# Nanobody variants against the bacterial toxin HigB-1

Target, toxin HigB-1: MIKSFADKRTAAIFVGYAVRGLPLQMQGRARAKLLAIDAAKRLDDLRVPPGNRLEALHGDRRGQHSIRINDQWRVCFEWRDGEAWHVEVADYH

Starting nanobody, numbered sequentially along its chain: QLQLVESGGGLVQAGGSMRLSCAASRNISSYLTGWHRQAPGKQRELVAKIQGIKENYADSVKGRFTISRDNTKNTVYLQMNSLKVEDTAVYYCAALDFDLGMQYWGQGTQVTVSS

Here is the predicted structure of the unmutated complex.
């Protein structure tokens, strides 16, 4: 389940608000990914579907994981025993 | 910090009704609040949410369930009508604080619908 969001835009997308300055189609896909993270019991649940491309992050984001929204955008988060923390829709070009 | 306590669950016959309550330890009028459920062997799913006067429902419960809020009692309700065996689950209350980016969860209440 999601315990916290890194920013207000991600929280707004999660609850179904349209966010100015972001493509509407991307926001719909992002919300679907956020709902999947919220429903997940184990980190490995997010390996399905394979298009999620679940991966551990490195560098400045070490300790985080991500799943893919599209070629430009990912959802980044910390995983703690069934809890997702600092959940963020992030621009990854 | 914010505490949520669900009550009102139990055993009910199919076709029956039940009302769940979620008592908050402080004012929640500015929060997005809602109900989620988890059936045995299934993933947790959103059932209903409310913020201000705006209500949203899962397709599987539309027309049967109604979410409401009494801000004077810091309480969120889920009225469940025309209950089906498929509605059997643990029901969880949740509240989202947009300013802190925090989502708070209750411990859950069991709802069992018998045929």
């Amino acid at each position: 389940m999601i315990k916290s969001f890194a920013d207000k835009r991600t929280a707004a997308i999660f609850v179904g608000y349209a966010v100015r300055g972001l493509p509407l189609q991307m926001q719909g896909r992002a919300r679907a990914k956020l709902l999947a993270i919220d429903a997940a019991k184990r980190l490995d649940d997010l390996r399905v579907p394979p298009g999620n491309r679940l991966e551990a992050l490195h560098g400045d984001r070490r300790g985080q994981h991500s799943i893919r929204i599209n070629d430009q955008w990912r959802v980044c988060f910390e995983w703690r025993d069934g809890e997702a923390w600092h959940v963020e829709v992030a621009d990854y070009h | 910090q914010l505490q949520l306590v669900e009550s009102g669950g139990g055993l009910v016959q199919a076709g029956g009704s039940m009302r769940l309550s979620c008592a908050a330890s402080r004012n929640i009028s500015s929060y997005l609040t809602g109900w989620h459920r988890q059936a045995p062997g299934k993933q947790r799913e959103l059932v209903a949410k409310i913020q201000g006067i705006k209500e949203n429902y899962a397709d599987s419960v539309k027309g049967r369930f109604t979410i409401s809020r009494d801000n004077t009692k810091n309480t969120v309700y889920l009225q469940m009508n025309s209950l089906k065996v498929e509605d059997t689950a643990v029901y969880y209350c949740a509240a989202l604080d947009f300013d802190l980016g925090m989502q708070y969860w209750g411990q859950g209440t069991q709802v069992t619908v018998s045929s």

All structures and effects on binding described here were computed by a prediction model, not measured in a laboratory.

## L96N/G101S

The first candidate changed two CDR3 residues: Leu96, which lay against the target's Phe5, and Gly101, which shared a backbone hydrogen bond with it. Predicted binding was far weaker, and the starting design was retained. No reliable complex emerged. A polar amide probably suited the aromatic ring poorly, but either mutation could have been responsible.

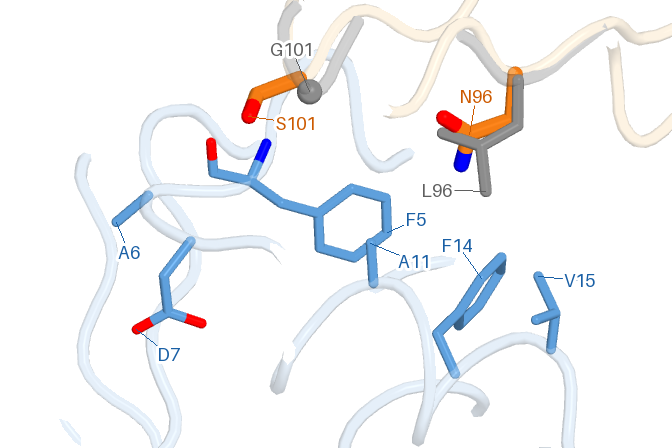
L96N/G101S overlaid on the starting pose near target Phe5, Ala11 and Val15, with old side chains gray, new ones orange and target residues blue. Each close-up shows one of several predicted models, with close polar atoms joined by dashes; a bond that most other predictions lack is treated as absent in the text.

## Q51Y/I53G

In CDR2, Gln51 hydrogen-bonded to the target's Tyr17, while Ile53 made no consistent contact. Replacing both brought a large predicted gain, making this the best design so far.

Tyr51 rested against Tyr17, and Gly53 stayed off the interface. The binder's Gln43, Leu46 and Lys49 also picked up contacts with target Leu35, Val15 and Tyr17, respectively. Aromatic packing or a more flexible loop may have improved the fit, though their effects could not be separated.

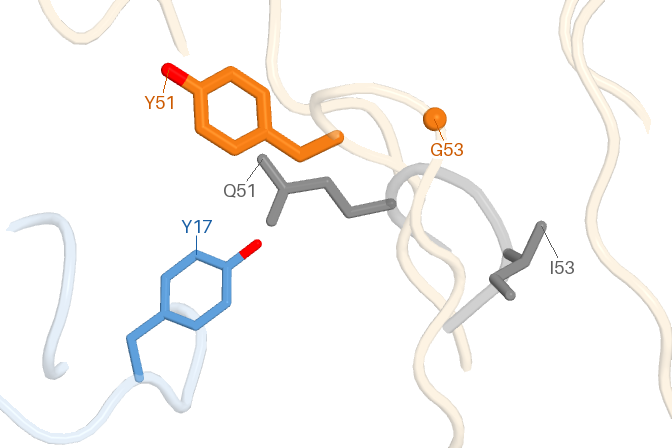
Q51Y/I53G shown with the target's Tyr17.

## Q103E

Gln103 in CDR3 lay against the target's Lys3, with a hydrogen bond joining their backbones. Glutamate was predicted to impair binding severely and was not kept. The nanobody could no longer be placed with confidence. Despite the neighboring lysine, a charge may have been costly so close to the target's nonpolar Ile2, Phe5 and Phe14.

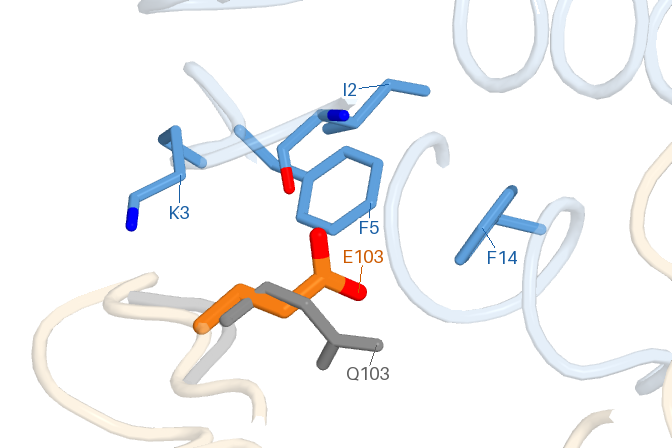
Q103E overlaid on the earlier pose, beside target Ile2, Lys3, Phe5 and Phe14.

## L96H/F98M

These CDR3 residues covered a nonpolar patch, Leu96 touching the target's Phe5, Ala11 and Val15, and Phe98 its helical Ala11 and Ala12. Predicted affinity was much lower, so the pair was dropped. There was no dependable pose to inspect, but histidine's polarity and the loss of the flat phenyl ring were both plausible causes.

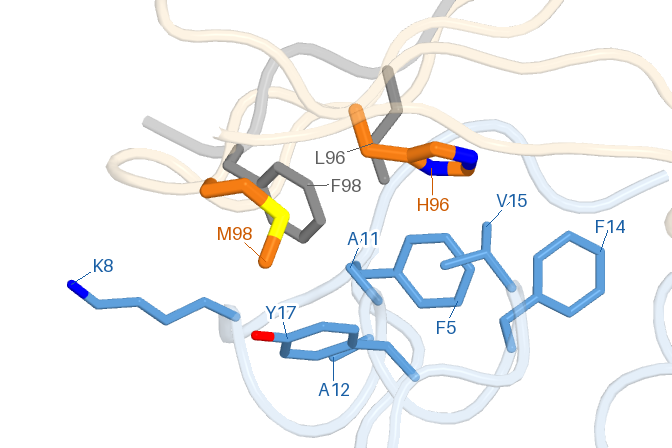
L96H/F98M among target Phe5, Ala11, Ala12 and Val15.

## K49F/F98I

Lys49 in CDR2 hydrogen-bonded to the backbone of the target's Val15 and leaned on its Tyr17, while the binder's Phe98 covered the two helical alanines. This candidate was rejected with a large predicted loss, and its position on the target was uncertain. Phenylalanine cannot supply lysine's side-chain hydrogen bond, and isoleucine may have covered the helix less well than a ring.

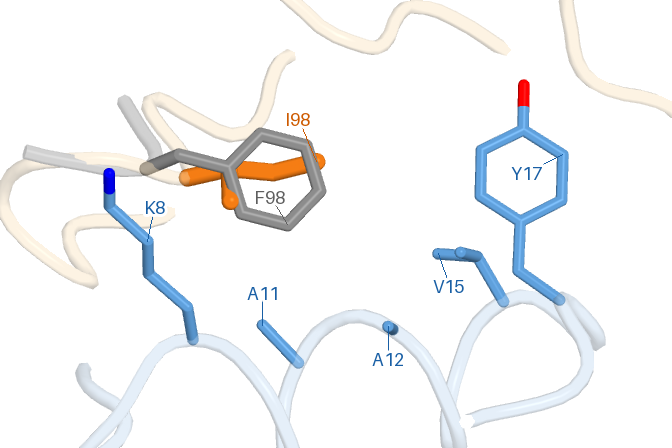
F98I beside target Ala11, Ala12 and Tyr17.

## L96D/F98S

Here the binder's Leu96 and Phe98, which together contacted target Phe5, Ala11, Ala12 and Val15, became small and polar. The change was expected to hurt greatly and went no further. No convincing complex formed, probably because it removed much of the hydrophobic surface and brought a charge to a nonpolar patch.

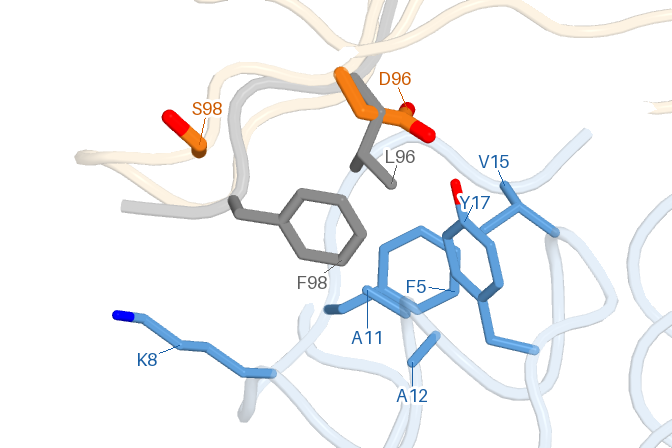
L96D/F98S overlaid on the earlier pose, near target Phe5, Ala11, Ala12 and Val15.

## L32D/D99T

Leu32 in CDR1 touched the target's Val15 and Tyr17, and Asp99 in CDR3 formed a salt bridge with its Lys8. Predicted binding weakened sharply, and neither mutation was retained. The pose was unresolved. Burying a carboxylate against valine would likely be unfavorable, although this candidate also gave up the salt bridge.

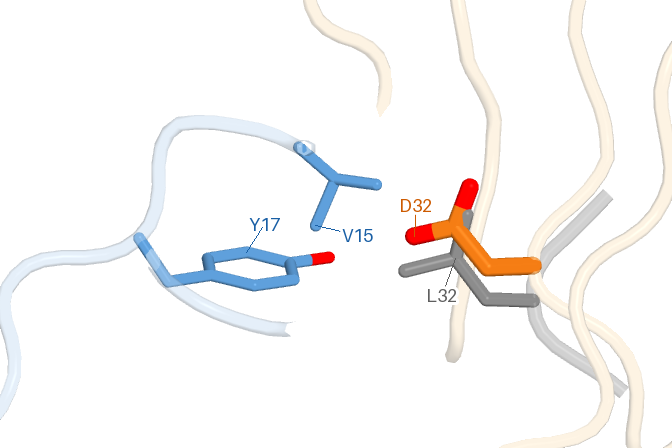
L32D next to target Val15 and Tyr17.

## G101S

This time the binder's Gly101, paired through its backbone with the target's Phe5, was changed alone. Serine gave a far lower predicted affinity and was discarded.

Ser101 kept the hydrogen bond and added packing against Phe5, and the binder's Met102 reached target Ser4. However, framework residues Gln43 and Leu46 lost hold of target Leu35 and Val15. Making room for even a small side chain may have disturbed the fit farther away.

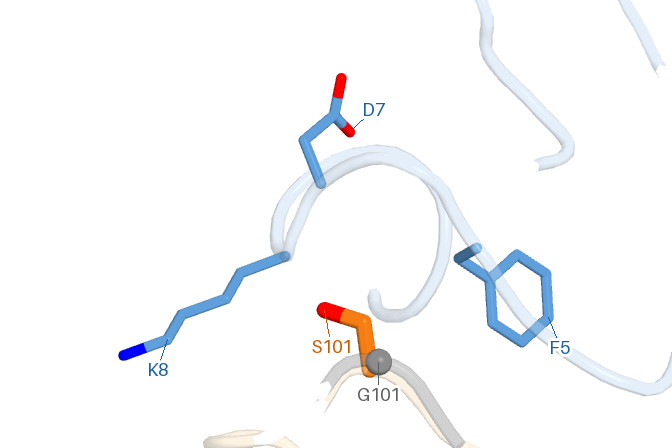
G101S with target Phe5, Asp7 and Lys8.

## K49Q/L96V

The binder's Lys49 engaged the target's Val15 backbone and Tyr17, while Leu96 sat among target Phe5, Ala11 and Val15. Shortening both produced a large predicted loss, leaving the best design so far unchanged.

Gln49 preserved the hydrogen bond, but Val96 only grazed Phe5 and Val15. The nanobody shifted, separating its Leu32 from target Tyr17 and its Gln43 from target Leu35, and breaking the salt bridge from its Arg44 to target Asp38. Valine may have been too short, though glutamine also lost the Tyr17 contact.

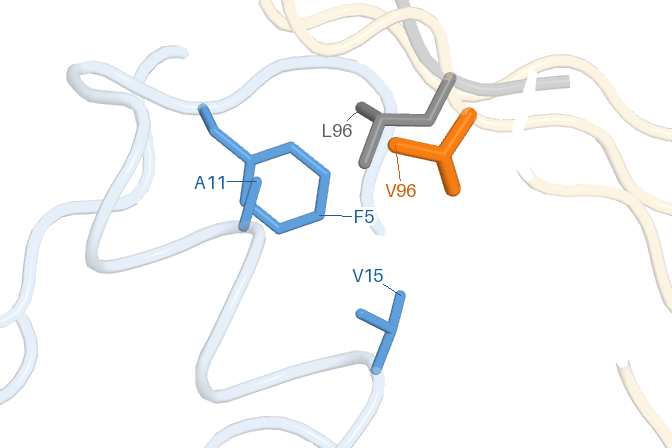
L96V facing target Phe5, Ala11 and Val15.

## K49Y/G101T

Both binder residues hydrogen-bonded to the target's backbone, Lys49 at Val15 and Gly101 at Phe5. Their replacement was predicted to impair binding greatly and was set aside.

Tyr49 lost its bond and hardly reached target Val15 and Tyr17. Thr101 kept its own, added another to Phe5, and pressed against target Phe5, Asp7 and Lys8. Meanwhile the binder's Gln43 and Leu96 parted from target Leu35 and Val15. As with serine, extra local contact seemed to come at a cost elsewhere.

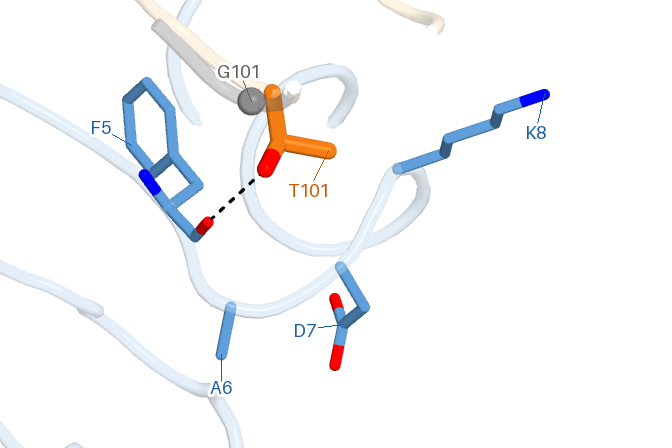
G101T alongside target Phe5, Ala6, Asp7 and Lys8.

## Q103S

The binder's Gln103, which touched the target's Lys3 and paired with its backbone, was trimmed to serine. Predicted binding was much weaker, so glutamine stayed. No trustworthy pose was found. Since serine can make the same backbone bond, the side chain's bulk probably mattered.

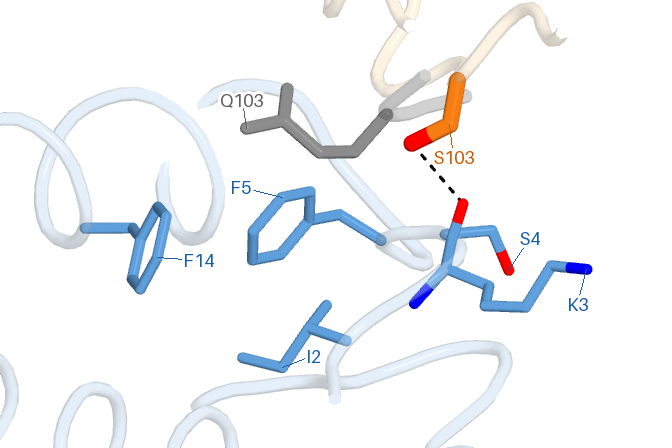
Q103S near target Ile2, Lys3, Phe5 and Phe14.

## L32I/D99Q

This candidate altered the binder's Leu32, which lay on target Val15 and Tyr17, and Asp99, the partner of target Lys8. Predicted affinity fell steeply, and the pair was abandoned. With no reliable complex, the cause remained open: isoleucine's earlier branching may have fitted poorly, and glutamine lacked the salt bridge's charge.

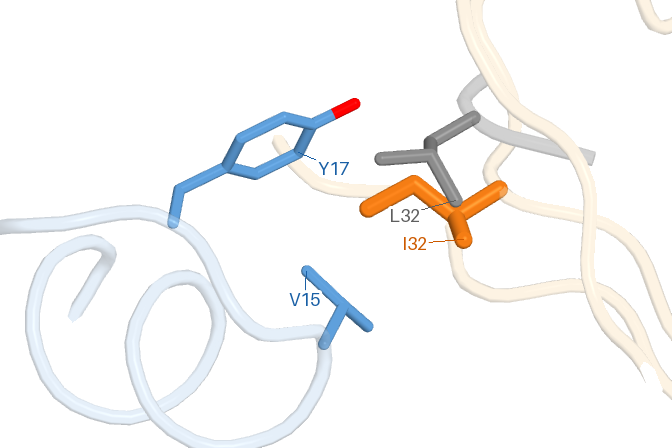
L32I beside target Val15 and Tyr17.

## Q103I

Next, the binder's Gln103, still set against the target's Lys3, became isoleucine. The mutation was predicted to improve binding and joined Q51Y/I53G in the best design so far.

Ile103 retained both the backbone bond and the packing with Lys3, and also nestled against target Ile2, Phe5 and Phe14. A preference for nonpolar bulk here would explain this result along with those for glutamate and serine.

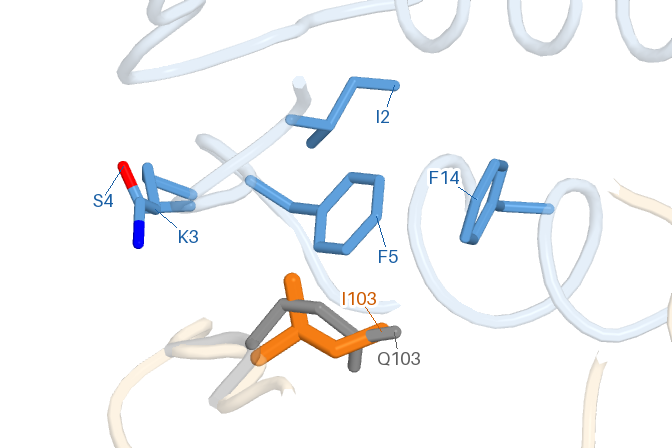
Q103I among target Ile2, Lys3, Phe5 and Phe14.

## Y51S/M102S

Two binder residues resting on target aromatics, Tyr51 on Tyr17 and Met102 on Trp85, became serines. The predicted loss was large, and both were left out. Ser51 scarcely met Tyr17, while Ser102 only brushed target Lys3 and Ser4. The binder's Phe98 gained contact with Tyr17, but its Leu46 left target Val15. Lost packing at either mutated site could have accounted for the result.

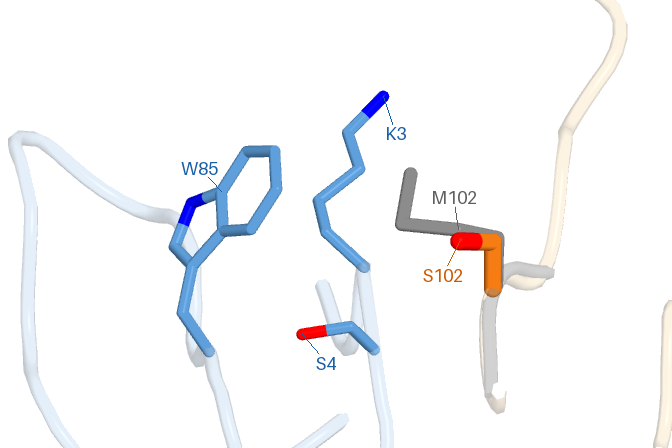
M102S with target Lys3, Ser4 and Trp85.

## I28V/Y31L

Neither Ile28 nor Tyr31, both in CDR1, touched the target consistently. With valine and leucine there, predicted affinity was higher, and this candidate became the best design so far. The new residues also stayed off the interface, so contacts did not explain the gain.

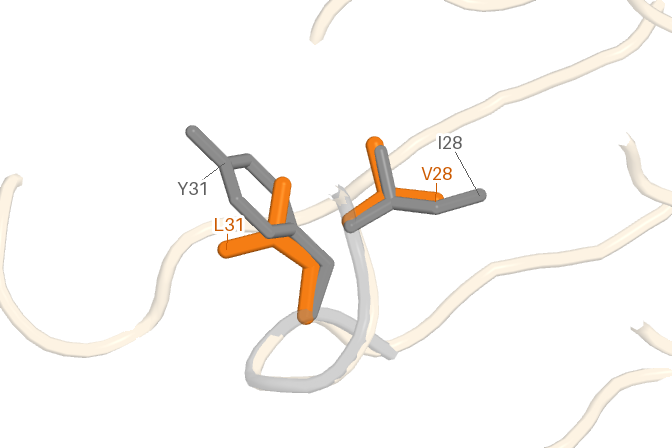
I28V/Y31L, with no target residue close enough to be drawn.

## D99Y

The binder's Asp99, salt-bridged to the target's Lys8, was now mutated on its own. Predicted binding was about the same, and aspartate was kept. Tyr99 found no lasting contact, suggesting that the bridge contributed little. That pointed toward position 32 in the losses from L32D/D99T and L32I/D99Q, although those used other replacements on an earlier design.

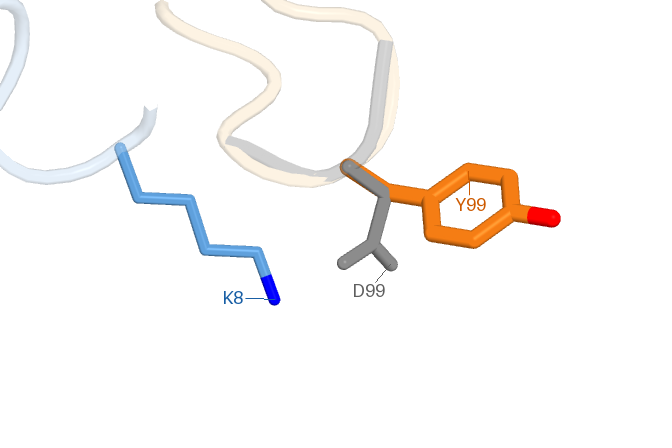
D99Y and the target's Lys8.

## K49L/M102I

Lys49 of the binder held the target's Val15 backbone and touched Tyr17, while Met102 lay on target Trp85. These mutations were expected to hurt and were not adopted.

Leu49 made only glancing contact with Val15 and Tyr17, as did Ile102 with target Lys3 and Ser4. The binder's Tyr51 regained packing against Tyr17, but its Leu46 lost Val15. The missing hydrogen bond may have contributed, though neither mutation was tested alone.

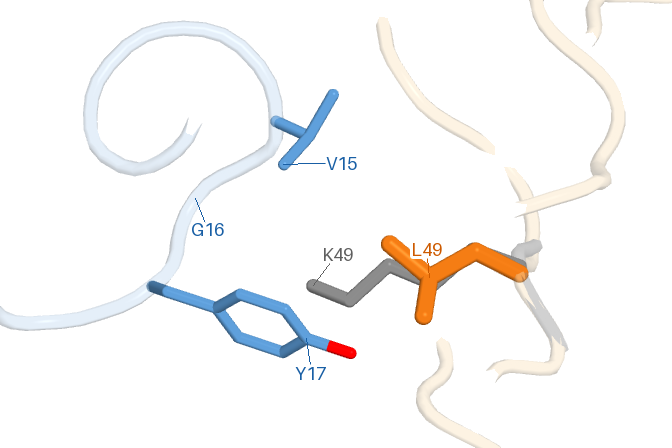
K49L near target Val15, Gly16 and Tyr17.

## M102L

Leucine replaced the binder's Met102, which contacted Trp85 on a target strand. Predicted affinity was essentially unchanged, so methionine remained. Leu102 only skimmed target Lys3, Ser4 and Trp85, implying that close packing on the tryptophan was dispensable.

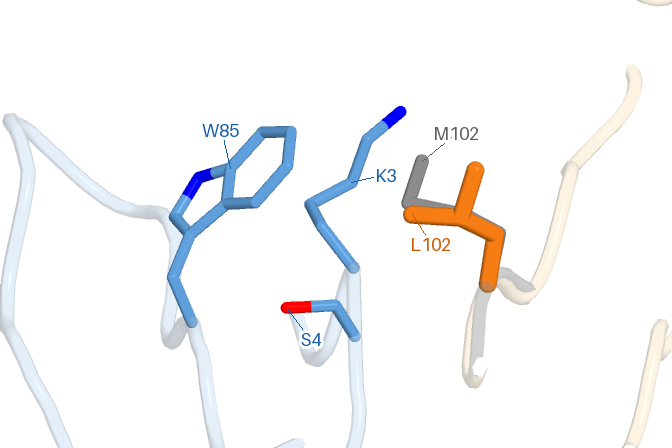
M102L beside target Lys3, Ser4 and Trp85.

## The design with I28V/Y31L/Q51Y/I53G/Q103I

The best design overall was: QLQLVESGGGLVQAGGSMRLSCAASRNVSSLLTGWHRQAPGKQRELVAKIYGGKENYADSVKGRFTISRDNTKNTVYLQMNSLKVEDTAVYYCAALDFDLGMIYWGQGTQVTVSS

Its predicted binding was far stronger than that of the starting nanobody, and its interface was modelled with confidence.

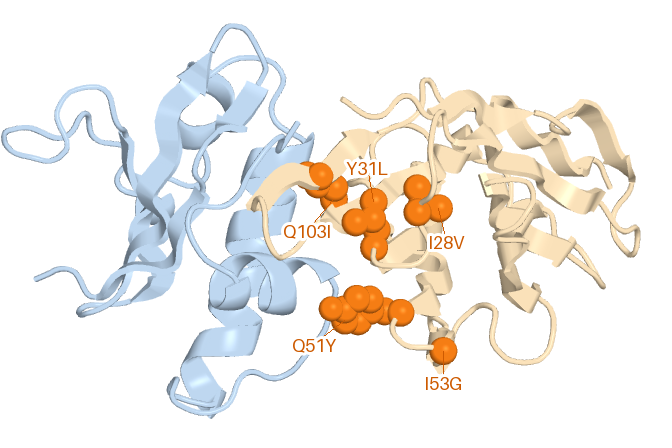
The whole final complex, with the target pale blue, the binder pale orange and side chains that differ from the start as orange spheres.

## What HigB-1 wants from a binder

The predictions favored backbone pairing with the target's N-terminal segment, supported by nonpolar packing. Binder residues Gly101 and Ile103 paired with target Phe5 and Lys3, while framework Trp105 bonded to the target's Ile2 backbone and covered its Met1 and Phe14. Single mutations gave the clearest preferences: glycine at 101, and a substantial hydrophobic side chain at 103.

Around the target's Ala11, Ala12, Val15 and Tyr17, the predictions favored keeping the binder's aliphatic Leu32 and Leu96, aromatic Phe98 and long, hydrogen-bonding Lys49, although that evidence came from paired mutations. Q51Y/I53G and I28V/Y31L were likewise supported only as pairs, and none of those residues made a steady contact in the final model. Framework Gln43, Arg44 and Leu46 extended the interface but were never varied.

Binder positions 99 and 102 were more forgiving, accepting tyrosine and leucine, respectively. The predictions argued against putting charged or small polar residues on the nonpolar patches, and against adding a side chain at 101, even one that made extra contacts.